Nanobody variants against a Bacillales WYL domain-containing protein

The target was a WYL domain-containing protein from Bacillales, possibly a single domain of it.

Target sequence: MIRQLEHYRRRGCRVEVIYLDRHGRFSQREVVILSIRGGRVRVYCYAKDGIRELIAENILAIMPAKGIAS

Starting nanobody: QVQLVESGGGLVQSGDSLRLSCTASGRTSSLIKYGWYRQAPGKRRELVADIVRSDSTHYADSVKGRFTISRDNTKDTVYLQMNSLKPEDTAVYYCSALSGRYEYEYWGKGTQVTVSS

Modelled complex:
Amino acid sequence: MIRQLEHYRRRGCRVEVIYLDRHGRFSQREVVILSIRGGRVRVYCYAKDGIRELIAENILAIMPAKGIAS
Amino acid sequence: QVQLVESGGGLVQSGDSLRLSCTASGRTSSLIKYGWYRQAPGKRRELVADIVRSDSTHYADSVKGRFTISRDNTKDTVYLQMNSLKPEDTAVYYCSALSGRYEYEYWGKGTQVTVSS
Repeated sequence: MIRQLEHYRRRGCRVEVIYLDRHGRFSQREVVILSIRGGRVRVYCYAKDGIRELIAENILAIMPAKGIAS
Repeated sequence: QVQLVESGGGLVQSGDSLRLSCTASGRTSSLIKYGWYRQAPGKRRELVADIVRSDSTHYADSVKGRFTISRDNTKDTVYLQMNSLKPEDTAVYYCSALSGRYEYEYWGKGTQVTVSS
């Protein structure tokens, strides 16, 4: 997972993540990755319109956001 | 420090077009996303469009097909082409730029767009 996170951070692209929150709920979030440090991932979150911190272990899946063309 | 300067706002009639420009200066190499936001009186600021470093774009549903965001990387400039303007598009339009390295979002002063019927 960390290698995929760094790949997308370097690309500077929009991604979708499946995230397990502190309440044990799954959510799908569209984000742009800012930094990855110490198991912590700083992102811009479109739904929240702001910078948030995610725990890398709680990111269950990551994929390019819809609308990213090859 | 990054500074953003918007231009191109004004008063136009319904159906008209405007092109907004935003030029970034300072430590622009850390920027990974440019955005255009707008805020109408009595409403919350909303994201209109953004463009990320990979050149992927994102639009609010209310402007899809009418607005186009683009950038010129050689000039650190981002544009918003606004076509088929409606009175509902009346707002102050703000340029934003997001630094990945500094984890900080920079804002311009805004430019007024007024669309009369």

The target site combined a hydrophobic and aromatic patch (Val32, Leu34, Tyr44, Tyr46, Ile51), a loop from Gly12 to Arg14, and polar residues including Ser35, Arg42 and Asp49. Numbering is sequential along each chain and follows no antibody scheme. Binding was never measured; all structures and outcomes are computed predictions. Each round edited the working design, the best-ranked sequence up to that point.

Round 1 combined R53N and E103N and ranked far worse than the start. Binder Arg53 in CDR2 had hydrogen-bonded to the backbone of target Arg9, while Glu103 in CDR3 had bonded to target Ser35 and formed a salt bridge with Arg42. The variant could not be placed reliably, and neither edit could be blamed alone.

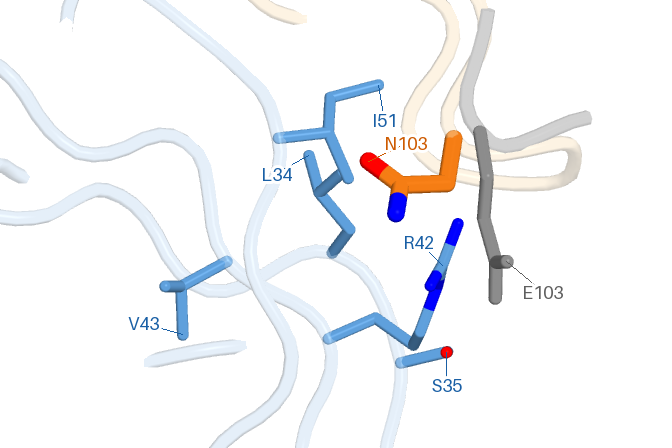
E103N on the earlier pose, with the old side chain gray, the new one orange and target residues, including Ser35 and Arg42, blue. Dashes in these pictures mark polar contacts in a single prediction; the text counts only contacts that most of the models share.

With R53N and L98F in round 2, predicted affinity fell sharply. Binder Leu98 in CDR3 had rested against target Leu34, Tyr44 and Ile51. A rigid phenyl ring may have crowded this patch, but no dependable pose emerged, and R53N could also have been responsible.

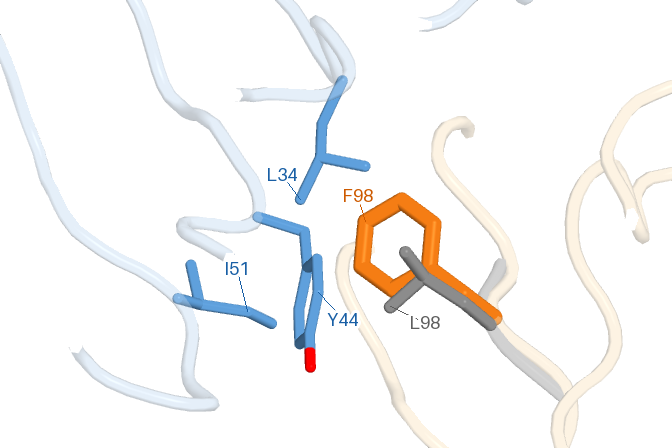
L98F on the earlier pose, beside target Leu34, Tyr44 and Ile51.

Round 3, S56R, ranked worse. Binder Ser56 in CDR2 had hydrogen-bonded to target Arg14. The new pose was uncertain, but a long, positive side chain plausibly suited that arginine less than a small hydroxyl did.

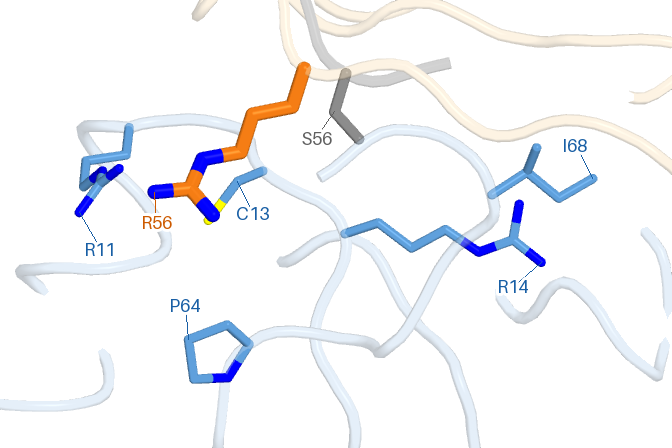
S56R with target Arg11, Cys13 and Arg14.

In round 4, D50F and G100R were predicted to impair binding greatly. Binder Asp50 in CDR2 had hydrogen-bonded to target Tyr46, and Gly100 in CDR3 had grazed target Leu34. Phenylalanine cannot make that bond, and arginine would bring charge near a hydrophobic residue. Without a credible pose, either explanation remained possible.

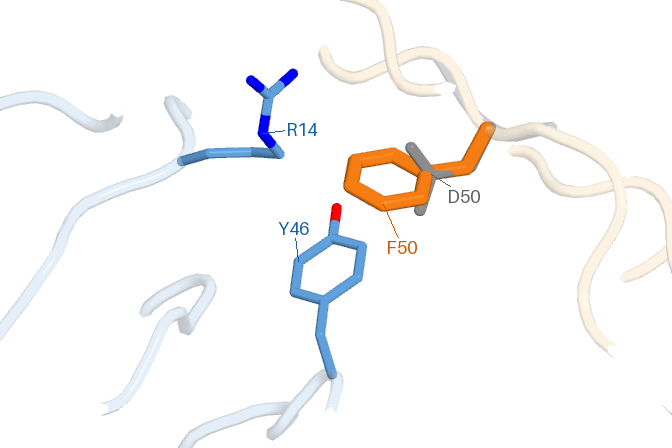
D50F on the earlier pose, beside target Arg14 and Tyr46.

Round 5 tested S56Y, and predicted affinity fell. The complex was too uncertain to show what replaced the serine's bond to target Arg14. Tyrosine retains a hydroxyl, so this result and S56R together suggested that bulk was the difficulty.

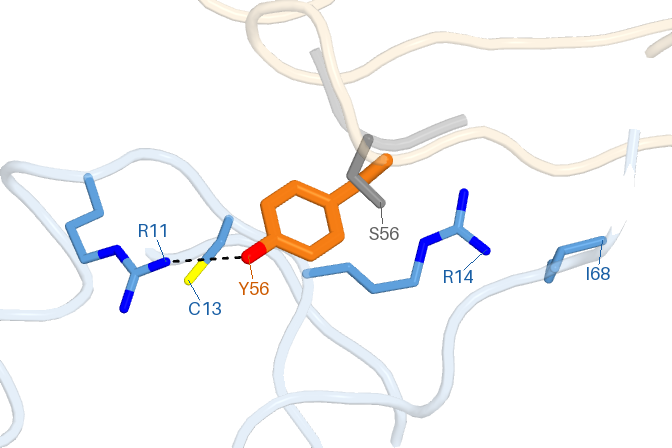
S56Y with target Arg11, Cys13 and Arg14.

E103I, in round 6, left the ranking about the same and was not kept. Isoleucine gave up the hydrogen bond to target Ser35 and the salt bridge to Arg42, but still lay against Leu34 and Arg42 and also reached Ile51. Nonpolar contact may have offset the lost polar bonds.

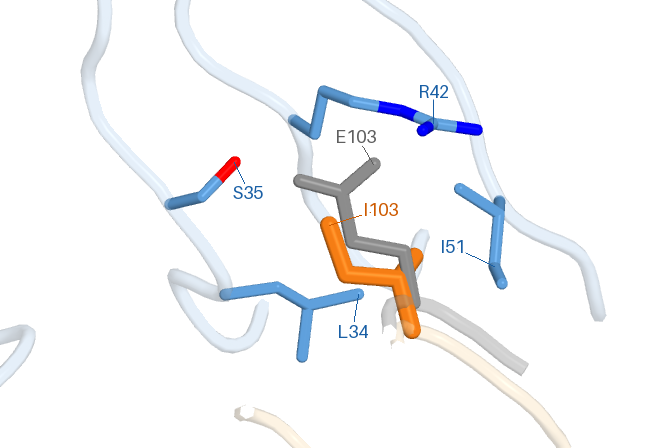
E103I with target Leu34, Ser35, Arg42 and Ile51.

Round 7 introduced G100A, which ranked better and entered the working design. Where glycine had only brushed target Leu34, alanine's methyl group settled against it, and it may also have stiffened CDR3. In CDR2, binder Val52 gained contact with target Arg14, and binder Arg53 formed a backbone-to-backbone hydrogen bond with target Gly12.

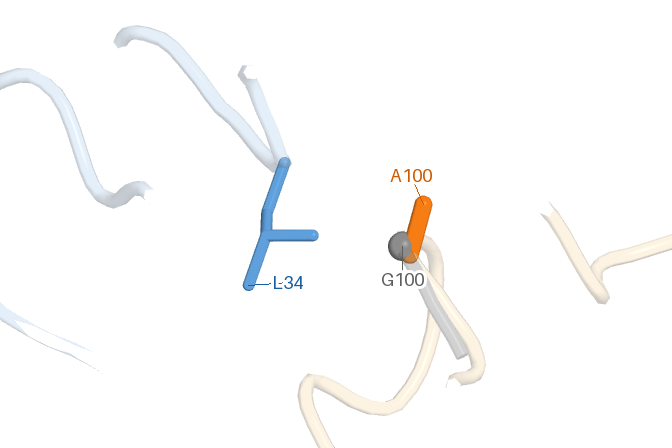
G100A beside target Leu34.

After D55E in round 8, predicted affinity was essentially unchanged, and the edit was dropped. Neither acidic residue made lasting contact with the target from this CDR2 position, which probably explained why the extra length mattered little.

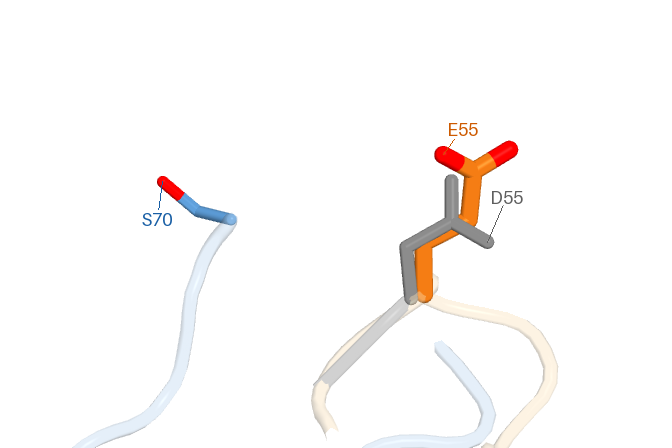
D55E with target Ser70.

Round 9 paired D50Q with S56D and ranked far worse. The original residues had hydrogen-bonded to target Tyr46 and Arg14, respectively. Aspartate might have been expected to attract Arg14, but the variant had no reliable pose, suggesting that polarity alone was insufficient at one or both positions.

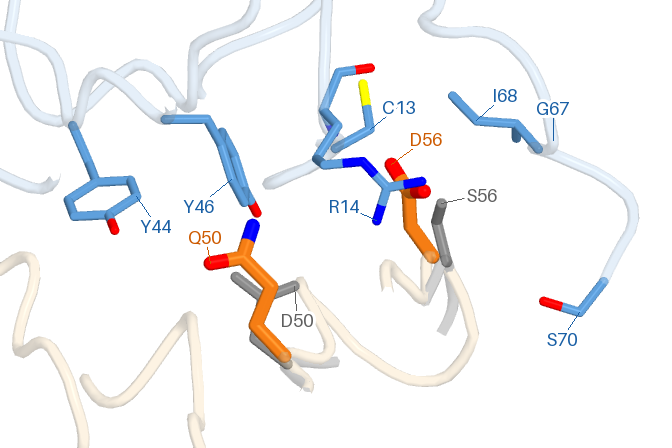
D50Q and S56D on the earlier pose, with target Arg14, Tyr44 and Tyr46.

In round 10, L31I and E105Q were predicted to improve binding, and both were carried forward. Binder position 31 in CDR1 made no stable contact before or after. In CDR3, Gln105 lightly touched target Tyr44, where glutamate had made no lasting contact, while binder Lys33 lost contact with target Tyr46. These changes did not explain the gain.

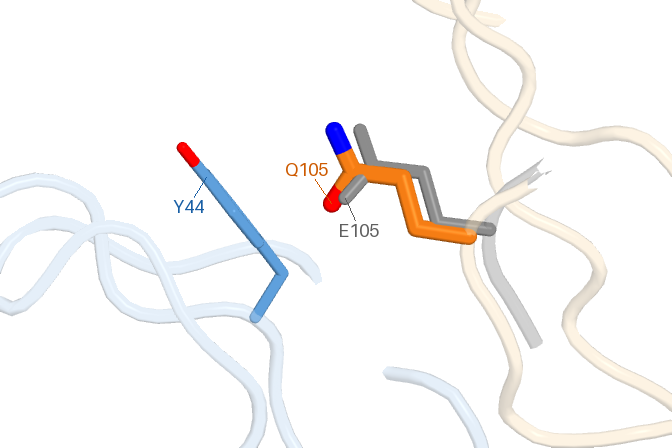
E105Q beside target Tyr44.

Round 11 combined R53N with L98M, and predicted affinity fell steeply. Binder Arg53 had lain against target Gly12 and bonded to its backbone, and binder Leu98 had covered the hydrophobic patch. As with the earlier pairs containing R53N, no trustworthy pose formed, which cast suspicion on that edit without isolating it.

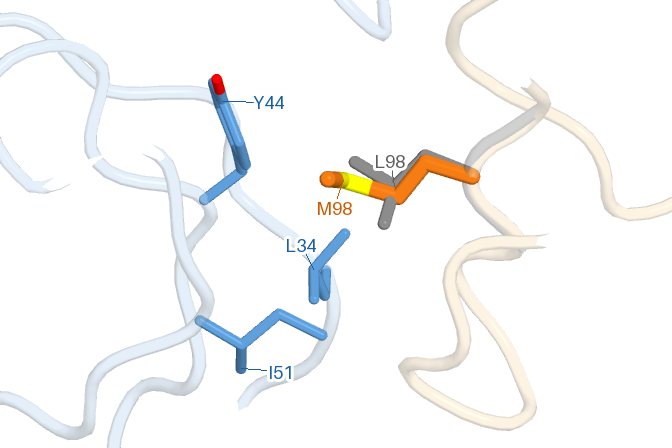
L98M on the earlier pose, beside target Leu34, Tyr44 and Ile51.

K33Y and Y104R, in round 12, ranked far worse. Binder Lys33 in CDR1 had leaned on target Tyr44, whereas Tyr104 in CDR3 had only skimmed target Ile51. A ring may have fitted poorly in place of the flexible lysine, but the variant's placement was too uncertain to tell.

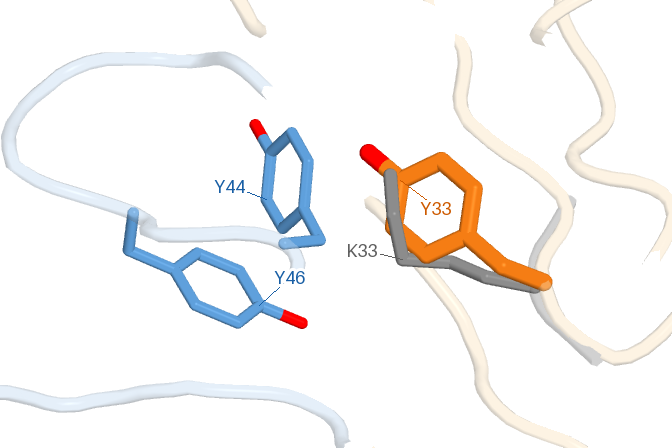
K33Y on the earlier pose, beside target Tyr44 and Tyr46.

Round 13 made R53F and S54H, which were predicted to impair binding severely. Phe53 lost the contacts with target Gly12, and His54 grazed target Arg11 where serine had rested on Cys13. Binder Ser56 and Thr57 lost their bonds to target Arg14, and binder Ile32 left target Val32. Disruption of CDR2 apparently outweighed gains elsewhere, including a salt bridge from binder Arg45 to target Asp49.

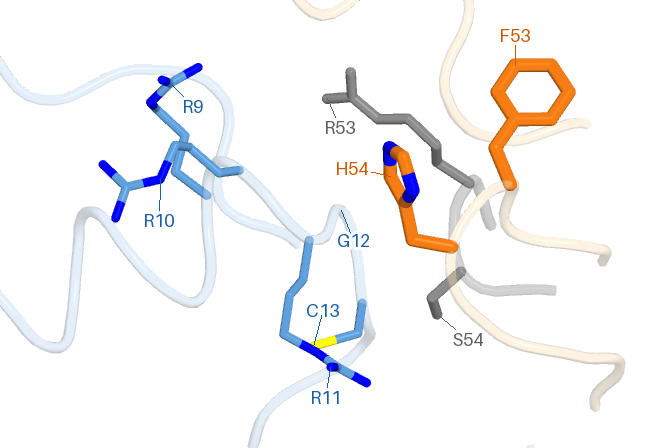
R53F and S54H with target residues Arg9 to Cys13.

With S54A in round 14, predicted affinity fell. Alanine did not keep the serine's contact with target Cys13. Binder Val52 also parted from target Cys13 and Arg14, and binder Ile32 from target Val32, although binder Lys33 regained target Tyr46. The serine hydroxyl may have helped shape CDR2 against the target loop.

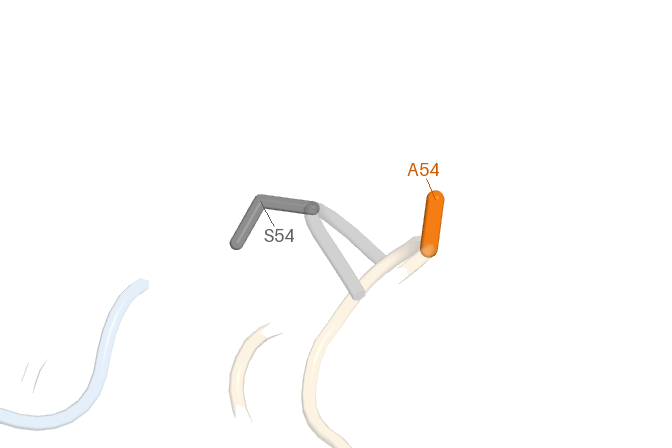
S54A, with the old binder laid onto the new pose and no target residue near enough to draw.

Round 15 combined L98I and Y104R, ranked better and became the working design. Ile98 kept contact with target Leu34 and Tyr44 but not Ile51, which Arg104 only brushed, as tyrosine had. Binder Val52 lost contact with target Cys13, and binder Glu103 with target Leu34. The contacts offered no clear reason for the gain, and neither edit could be credited alone. The tolerance of Arg104 did, however, point to K33Y as the likelier cause in round 12.

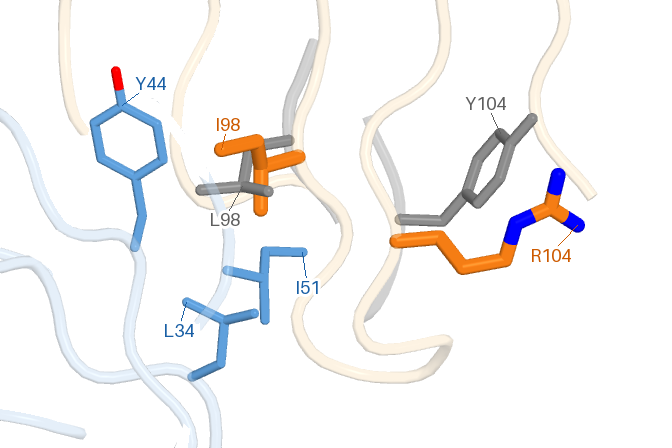
L98I and Y104R with target Leu34, Tyr44 and Ile51.

In round 16, K33W and E103F ranked far worse. Binder Lys33 had by then lain against target Tyr44 and Tyr46, and binder Glu103 had engaged target Ser35, Arg37 and Arg42. No dependable pose emerged. Since E103I had been tolerated earlier, aromatic bulk seemed a likelier cause than lost charge alone.

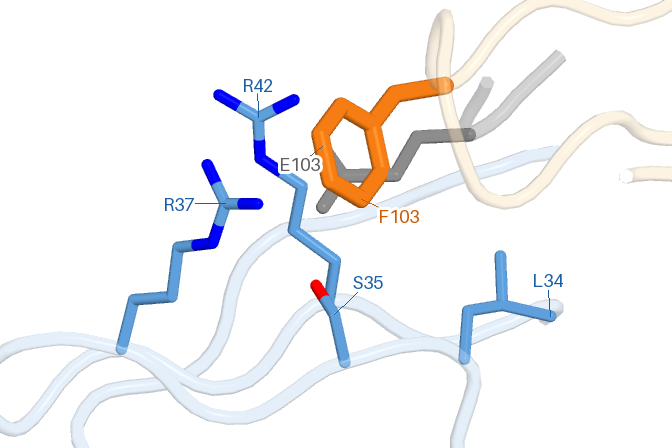
E103F with target Leu34, Ser35, Arg37 and Arg42.

Round 17 tested I32Y with S56Y, and predicted affinity fell greatly. Binder Ile32 in CDR1 had nestled against target Val32 and Leu34, an aliphatic match, while binder Ser56 had bonded to target Arg14. The variant could not be positioned with confidence. S56Y had already ranked worse alone, so the share due to I32Y was unclear.

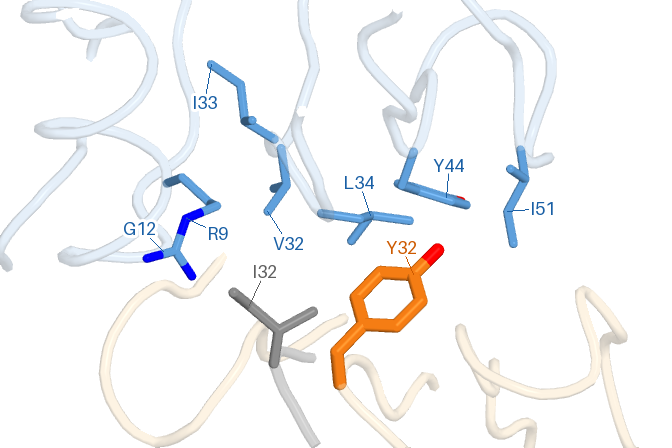
I32Y with target Val32, Leu34 and Tyr44.

S54G and E103Y, in round 18, were predicted to impair binding strongly. Gly54 merely grazed target Arg11, losing the serine's backbone bond to Gly12 and contact with Cys13. Tyr103 lay against target Leu34, Ser35 and Arg42 without the glutamate's polar bonds. Binder Arg53 also lost its bond to target Gly12 and approached the like-charged target Arg9, so glycine may have loosened CDR2.

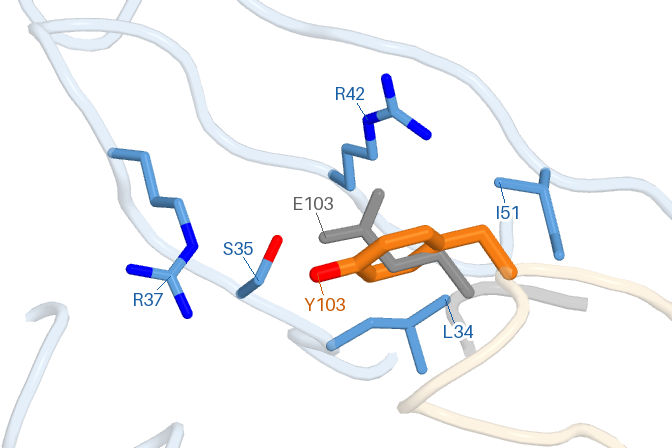
E103Y with target Leu34, Ser35, Arg37 and Arg42.

Round 19 paired V52P with Y59E and ranked far worse. Binder Val52 had pressed against target Arg14, whereas proline only skimmed Gly12, Arg14 and Tyr46. Binder Ser54, Ser56 and Thr57 lost their hydrogen bonds to the target loop. Binder position 59 made no stable contact in either form, so distortion of CDR2 by proline was a plausible, though unisolated, cause.

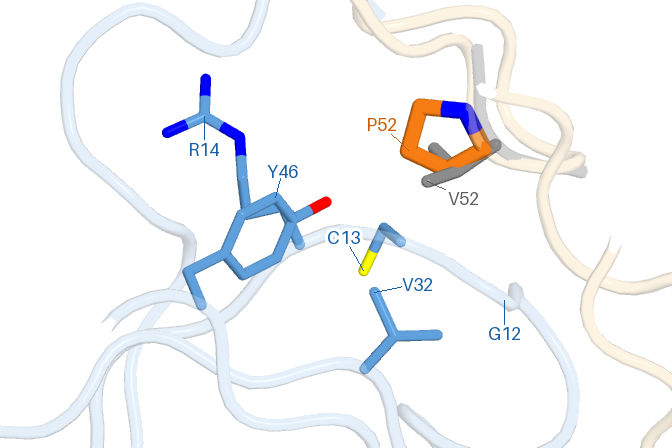
V52P with target Gly12, Arg14 and Tyr46.

The best design carried L31I, L98I, G100A, Y104R and E105Q. It ranked far better than the start, and its interface was predicted with moderate confidence.

Final nanobody: QVQLVESGGGLVQSGDSLRLSCTASGRTSSIIKYGWYRQAPGKRRELVADIVRSDSTHYADSVKGRFTISRDNTKDTVYLQMNSLKPEDTAVYYCSAISARYERQYWGKGTQVTVSS

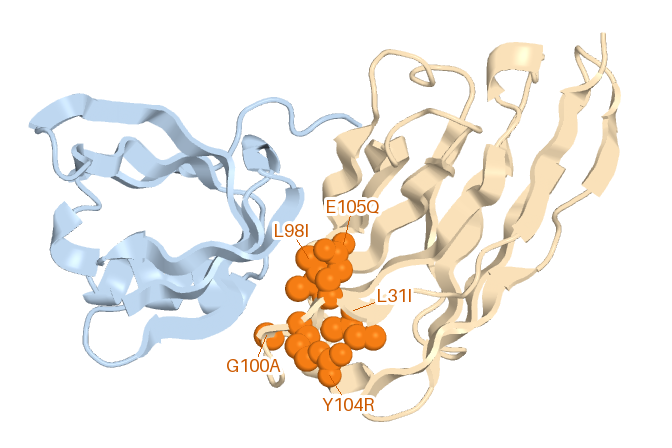
The final complex, with the target pale blue, the binder pale orange and side chains that differ from the start as orange spheres.

Overall, the predictions favored aliphatic side chains around target Leu34: isoleucine at binder position 32, isoleucine or leucine at 98, and alanine over glycine at 100. Target Tyr44 and Tyr46 were met by binder Lys33 and Asp50 and by the unedited framework residues Tyr37 and Leu47, with Tyr37 also bonding to target Asp49. Binder Glu103 complemented target Arg37 and Arg42, although isoleucine served about as well in the starting design.

Against the target loop from Gly12 to Arg14, the predictions favored a CDR2 that kept Val52, Arg53, small serines at 54 and 56, and its backbone hydrogen bonds. They most directly disfavored bulky residues at binder position 56 and alanine at 54. On the weaker evidence of paired edits, they also argued against aromatic rings at 33 or 103, proline at 52, and replacing Asp50 or Arg53.